Student: The target is a cupredoxin from Halomonadaceae.

Target sequence: MPLLCKSAGLRHFAWPLSILATLLSVQAQAATVSVTDTEGSPLEHAVVELYIEGTATPPATDKNIIQRDAAFHPTVTTVPTGSHVAFPNEDTTRHHVFSFSPAKVFDLELFLNETPPPIHFDQAGVVVLGCNIHDQMQAFIVVSDAPYAALTNADGTLDVPDLPEGRHHMRVWHSRMDDRQNVWWEGDISDADTLTVSLELNALTPEPPTLSPLQQRFRNATHTQQ

Starting minibinder: MESEEERRERRFRRRLIELLRRLRRRLGDEVSDLELLNLSQDLYKAYEKNPEKAERALDIFFENEENEDVYEAIKDFVESEF

The predicted pose of the binder on its target:
């Protein structure tokens, strides 16, 4: 009677393997961040920073921001502090690339046949790039101290693989949030979360037509031929 | 070799950068990087349309740079003329 109902061998093999497999699978989870404006439209090129306890800033990198077709490629770049960025000119025209952002102030004249030495970005912050030769030519370098920083894609989404268990502080930036480039959305994300972040974008307010004496002098000096 | 027109243009661009440096130093955080960039691009566009007029605008700026309204004055000039 007792020998037929007591398959002790089945108990010894089933439990240890199941426990080990379960423990390993819990640590491999991804989180998803979706970034939109207040109307629900997806925002490409938002920078998502994650502050993961016990994780250092990634090693410095070398990047290129290429001038082609009178535009910067890419228009938004994120790099760790200490990184170097070069500005190759692939256009048939000159560029005069500059920044007056506190994180890095510089100006470079870019000639057809020369690439200047890379610029070193050792201070965290948003660096706004411009060209004074070409209309509407602008780009951004987000220099980051965060252990993780990445861009949202065209659908306004970012998958964060291998996020450790727990809650992590998160910041989100987009170039359209503020003209000063110093406003960040702040919150938390957990491993395996799907989180939607809604950003308020800067709206242009029409300026009232009030002219100072100096403003009138500018207008008078330039209205020489009517 | 650089033509007279290219020398004139390069001189304007260097004066434009100097204008931006002086505005940043005077205004600090009162002017954003994008505002300076937009002003720079608009003044260069004004130069392409009418070099003499744009050069005169820079002359007026440098003659009046101590006036507290100088940034708004040159911004209004660009918006109203081009």

Tutor: Every structure and binding effect here comes from computation, not measurement.

Student: Is the design with D33L, E63D and E81N predicted to bind better, worse or the same as the starting binder?

Tutor: Far worse. The binder's Asp33 hydrogen-bonds to target Ser101, Glu63 pairs with target Arg217, and Glu81 grazes target Thr222. With the replacements, no reliable binding arrangement emerges, and none can be blamed individually.

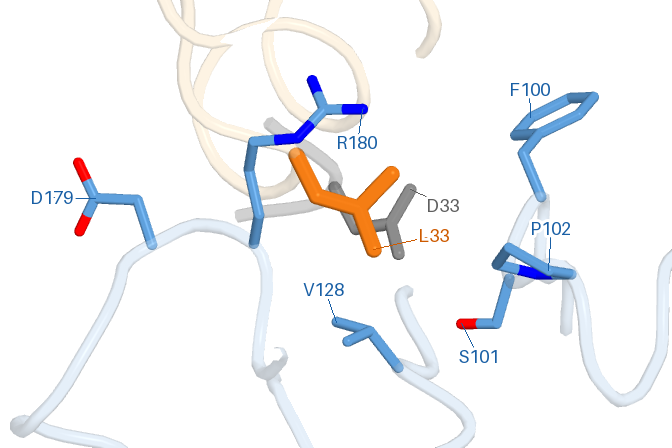
D33L near target Ser101 and Val128, with old side chains gray, new ones orange and target residues blue. Only one of the repeated predictions is pictured each time, with dashes for its possible hydrogen bonds; the discussion ignores those that don't recur across predictions.

Student: With A57M, N64I and E72R, does the modelled binder hold on as well as before?

Tutor: No, less well, and its placement becomes uncertain. Originally, Ala57, Asn64 and Glu72 meet the target helix bearing Leu214, Gln215, Arg217 and Phe218. Isoleucine cannot keep Asn64's side-chain hydrogen bond to Arg217, and methionine may crowd Phe218, but these effects aren't separated.

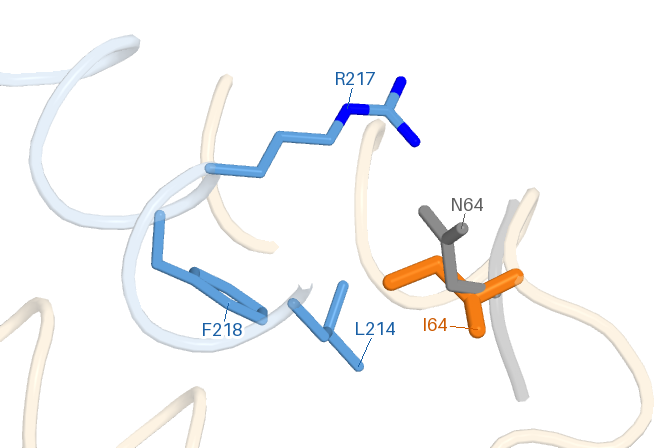
N64I laid onto the earlier pose, beside target Leu214, Arg217 and Phe218.

Student: Is E81L a predicted improvement or a regression?

Tutor: Neither; it performs on par. In the binder's last helix, Glu81 only skims target Thr222, and leucine finds no lasting partner, so this position seems peripheral. The starting design remains the incumbent.

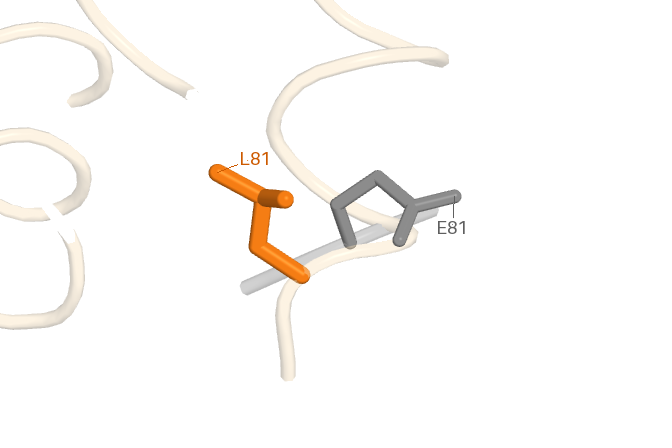
E81L, with the old binder laid onto the new pose and no target residue close enough to draw.

Student: Would E30I be expected to disrupt binding?

Tutor: No, it greatly enhances predicted binding and becomes the incumbent. Binder loop residue Glu30 hydrogen-bonds through its backbone to target Arg180, whereas isoleucine has no consistent contact. Elsewhere, binder Arg13 gains a salt bridge to target Asp107, while the loop loses other hydrogen bonds. The contacts don't clearly explain so large a gain.

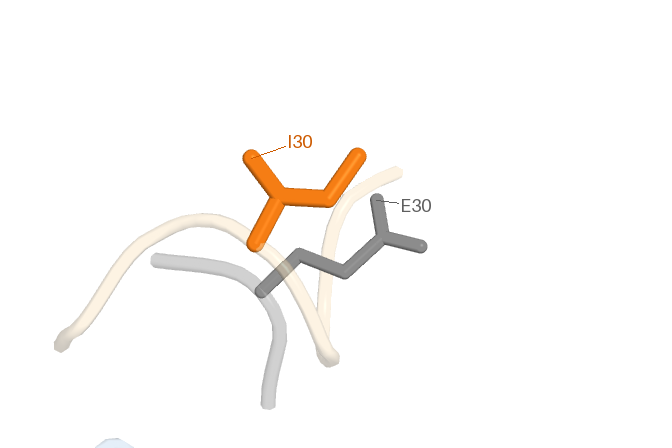
E30I, with the old binder laid onto the new pose and no target residue within drawing range.

Student: Are L20F, S32T and Y71F tolerated without loss of predicted affinity?

Tutor: No, much is lost, and no dependable pose remains. In the incumbent, Leu20 rests against target Phe98 and Phe100, Ser32 touches target Asp179, and Tyr71 has no regular partner. A rigid ring may fit poorly where leucine sits, though this design cannot establish that.

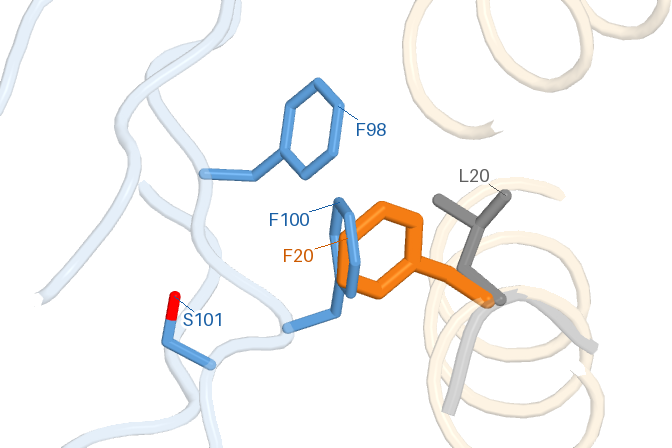
L20F laid onto the earlier pose, near target Phe98 and Phe100.

Student: How do R21K, S40N and K75I together compare with the incumbent?

Tutor: They are predicted to bind far worse. Binder position 21 keeps target Val105 but loses Phe100. Position 40 trades a hydrogen bond to target Asn132 for contact with Phe98, and Ile75 brushes the target helix. The binder shifts, taking its Leu20 off Phe98, so the aromatic patch seems less well covered.

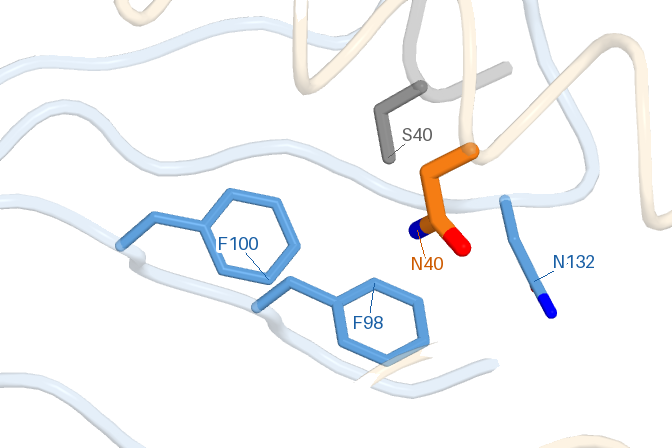
S40N among target Phe98, Phe100 and Asn132.

Student: Does the I17Y design keep its predicted hold?

Tutor: No, it holds far less well. Ile17, in the binder's first helix, lies against target Phe98 and Asp107. With tyrosine, the complex has no trustworthy arrangement, suggesting too little room for a large ring.

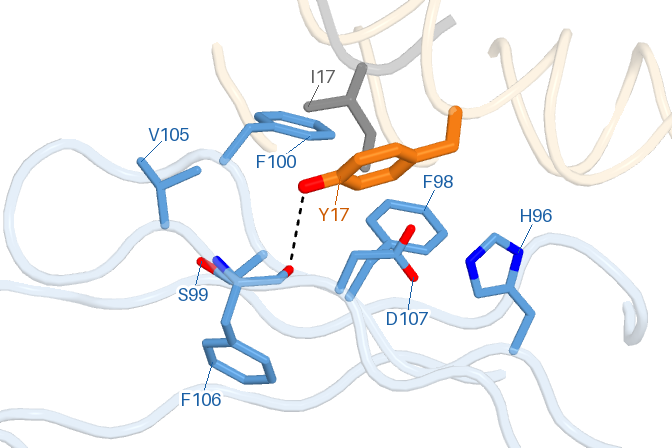
I17Y with surrounding target residues, including His96, Phe98 and Asp107.

Student: Is L34F a computed gain or a setback?

Tutor: Neither, so leucine stays. Leu34, in the binder's second helix, contacts target Gln138 and Phe140; phenylalanine keeps only Gln138. The binder shifts and loosens around target Val128, so the extra bulk seems accommodated without benefit.

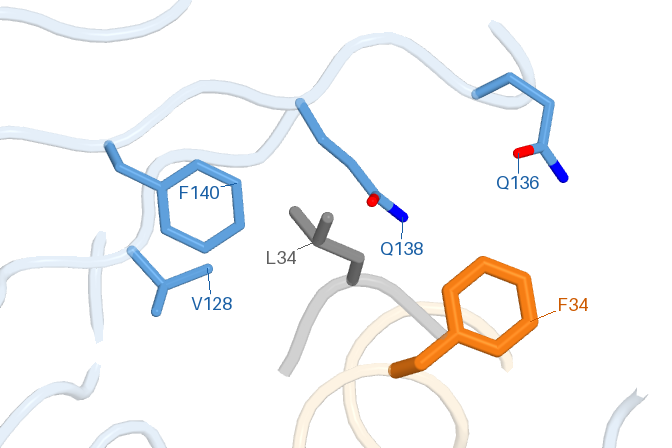
L34F near target Val128, Gln138 and Phe140.

Student: Would E9R, L20R and G28D disrupt the modelled binding?

Tutor: Yes, severely, leaving no credible pose. Binder Glu9 pairs with target Arg94, Leu20 covers the aromatic patch, and Gly28 just reaches target Arg180. The arginines would put like charges together and bring a charge into a hydrophobic contact; either could hurt.

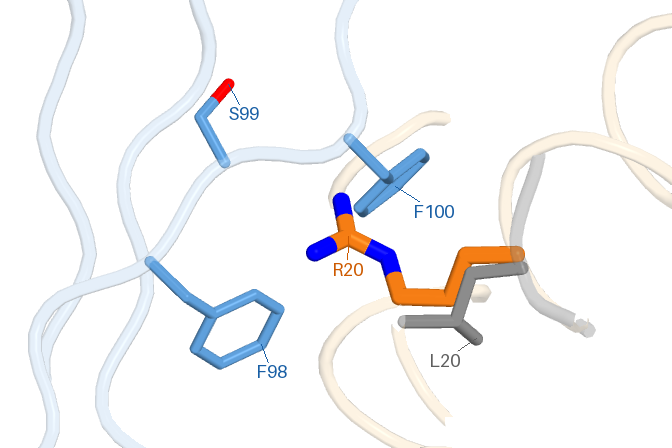
L20R laid onto the earlier pose, beside target Phe98 and Phe100.

Student: Is D33Q tolerated, according to the predictions?

Tutor: No, expected affinity falls sharply. Binder Asp33 nestles among target Phe100, Val128 and Arg180. Glutamine only hydrogen-bonds to the backbone of target Asp179, and the binder sits differently. The earlier design containing D33L also fares badly, so aspartate's short reach, its charge or both may matter.

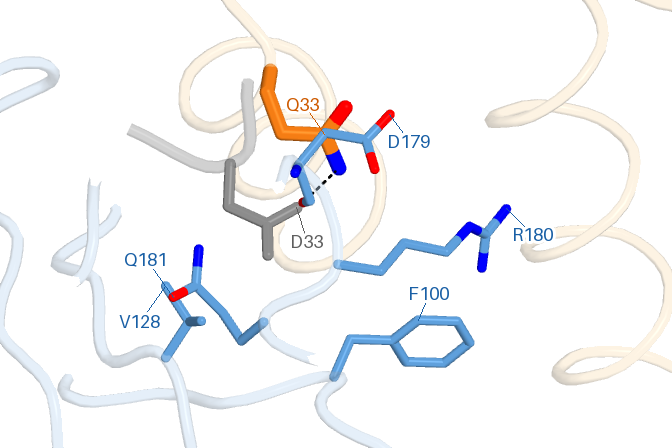
D33Q among target Phe100, Val128, Asp179 and Arg180.

Student: Is predicted binding better, worse or unchanged with E9R, R13L and L20R?

Tutor: Far worse, with no settled placement. Binder Arg13 leans on target His96 and forms salt bridges with Asp107 and Glu109, which leucine cannot. But E9R and L20R already appear in another poor design, so R13L's own cost is unknown.

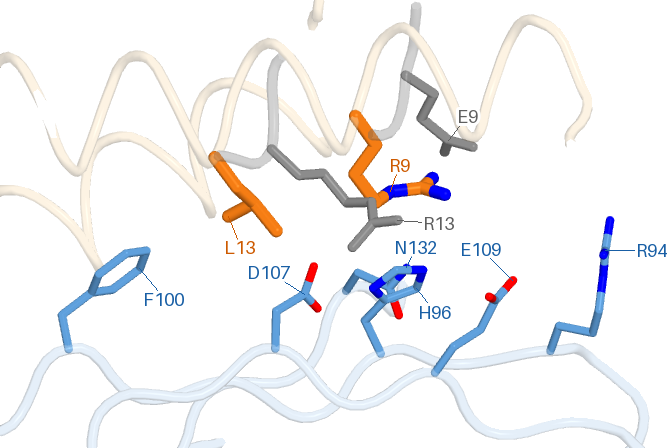
R13L and E9R near target Arg94, His96, Asp107 and Glu109.

Student: Does the design with R21K, K53R and D69S hold on as well?

Tutor: Yes, about as well in the model, so the incumbent stays. Binder Lys21 keeps target Phe100 and Val105, Arg53 adds a hydrogen bond to target Thr222's backbone, and Ser69 touches target Ser212 more lightly than aspartate does. R21K alone therefore seems unlikely to explain the earlier loss with S40N and K75I.

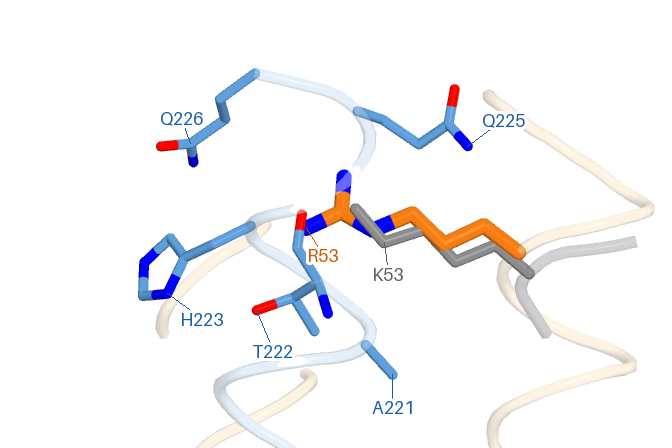
K53R near target Ala221, Thr222 and Gln225.

Student: Is E35L a step forward or back?

Tutor: A large predicted step back. Binder Glu35 only grazes target Thr205, and leucine grazes Gln215 instead. Yet the binder shifts, and its Glu9 and Arg13 lose salt bridges to target Arg94 and Glu109, respectively. The local contacts don't explain this distant effect.

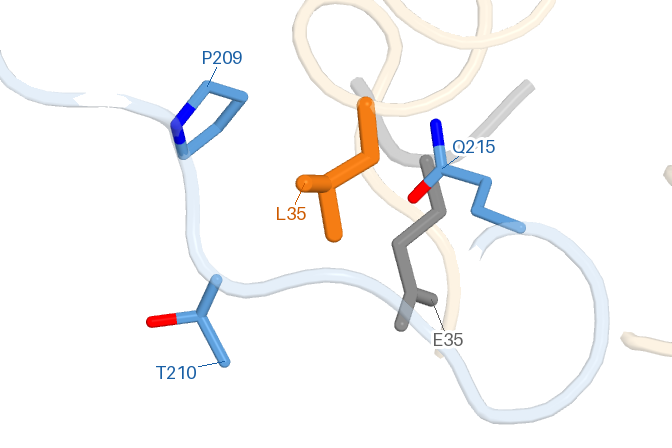
E35L near target Pro209, Thr210 and Gln215, with the old binder laid onto the new pose.

Student: Would R21I disturb binding?

Tutor: No, predicted binding looks undisturbed, though the binder's third helix loses some contacts. Isoleucine meets target Phe100 and Val105 just as arginine and lysine can, suggesting that hydrocarbon matters more here than charge. The incumbent stands.

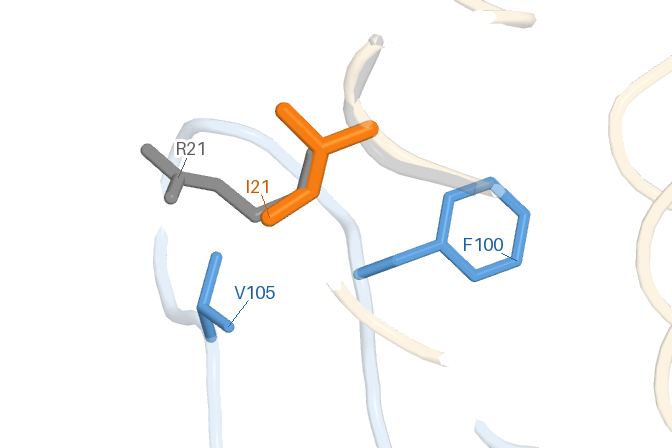
R21I beside target Phe100 and Val105.

Student: Is N38A tolerated without losing affinity?

Tutor: Yes, computed affinity is about unchanged, and the replacement isn't kept. Binder Asn38 lightly touches target Gln136 and Gln138; alanine's backbone instead hydrogen-bonds to target Gln215. The binder shifts toward target Phe218 and loses contacts with Val128, perhaps an even trade.

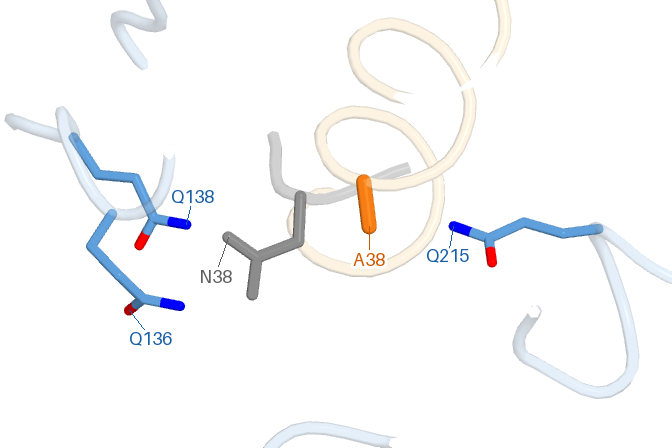
N38A with target Gln136, Gln138 and Gln215.

Student: Where do L37V, R56Y and E81Q stand against the incumbent?

Tutor: They give better predicted binding, and all are carried forward. Binder Val37 keeps target Phe100 and Gln138 but gives up leucine's other contacts, including Phe98. Tyr56 lies against target Ala221 and Gln225, replacing arginine's hydrogen bond to Ala221's backbone, while Gln81 still skims Thr222. Binder Asn38 also gains a hydrogen bond to Gln138. The ring's packing may help, but the credit cannot be divided.

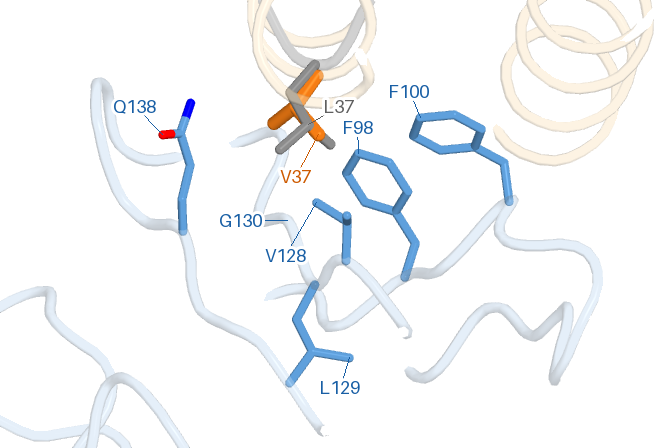
L37V among target Phe98, Phe100, Val128 and Gln138.

Student: With L20F, V78I and E79K, is the modelled hold as good?

Tutor: No, it is far weaker. Binder Phe20 keeps target Phe100 but loses Phe98, and binder Arg21 and Asp33 lose Phe100. Positions 78 and 79 have no stable target contact before or after. Both designs containing L20F fare badly, making it the main suspect, though it never appears alone.

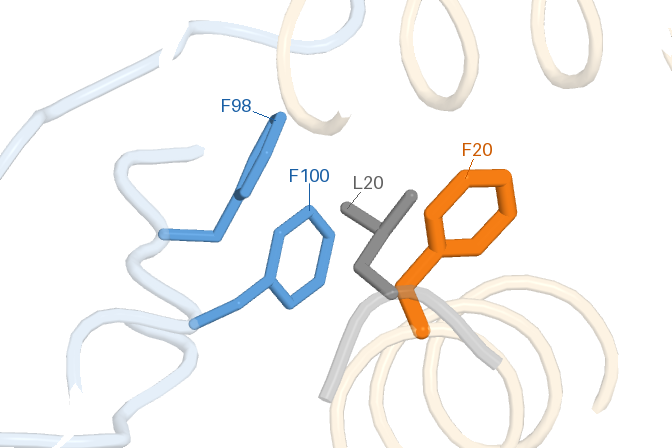
L20F beside target Phe98 and Phe100.

Student: Do R24K, S32T and Y71F amount to an improvement or a regression?

Tutor: A predicted regression. Binder Lys24 keeps target Phe100 but loses Pro102, Thr32 sits closer against target Asp179 and Arg180, and position 71 still has no steady partner. The binder's salt bridges to target Arg94 and Asp107 disappear. S32T and Y71F also accompany L20F in an earlier poor design, so they may share that blame.

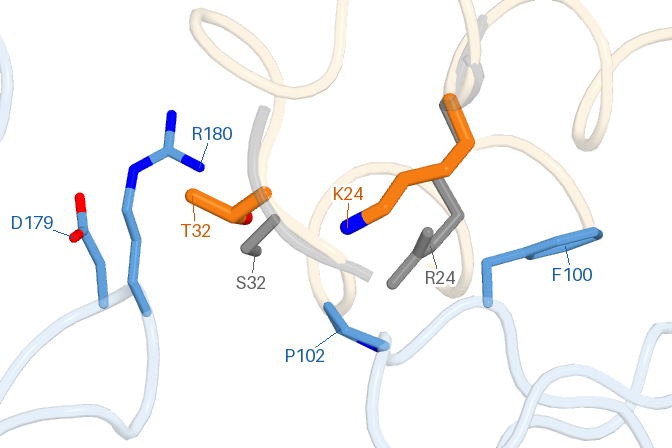
R24K and S32T near target Phe100, Pro102, Asp179 and Arg180, with the old binder laid onto the new pose.

Student: Which design is best overall?

Tutor: The one carrying E30I, L37V, R56Y and E81Q. It has a confidently modelled interface and is predicted to bind far better than the start.

Final sequence: MESEEERRERRFRRRLIELLRRLRRRLGDIVSDLELVNLSQDLYKAYEKNPEKAEYALDIFFENEENEDVYEAIKDFVESQF

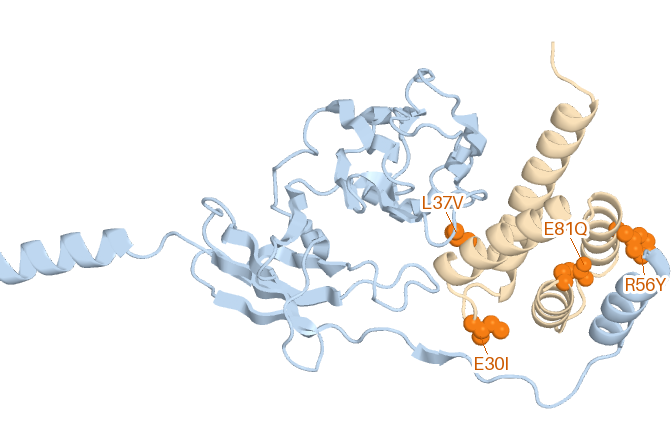
The final complex, with the target pale blue, the binder pale orange and side chains that differ from the start as orange spheres.

Student: What does this target want from a binder?

Tutor: The predictions favor covering target Phe98 and Phe100 with aliphatic side chains: binder Ile17, Leu20 and Val37, with arginine, lysine or isoleucine at 21. Around them, they favor retaining binder Asp33, Glu9 opposite target Arg94, Arg13 opposite target Asp107 and Glu109, and Ser40 and Gln41 hydrogen-bonding to the target loop around Asn132.

On the target's helix, the favored design surrounds Leu214 and Phe218 with binder Ala57, Ile60, Val70, Ala73 and Phe77, pairs Glu63 with target Arg217, and sets Tyr56 against target Ala221. Isoleucine at binder position 30 brings the clearest single gain, though its cause is uncertain.

The predictions argue against tyrosine at binder position 17, glutamine at 33 and leucine at 35. Less conclusively, they disfavor phenylalanine or arginine at 20 and reversing the charge at 9.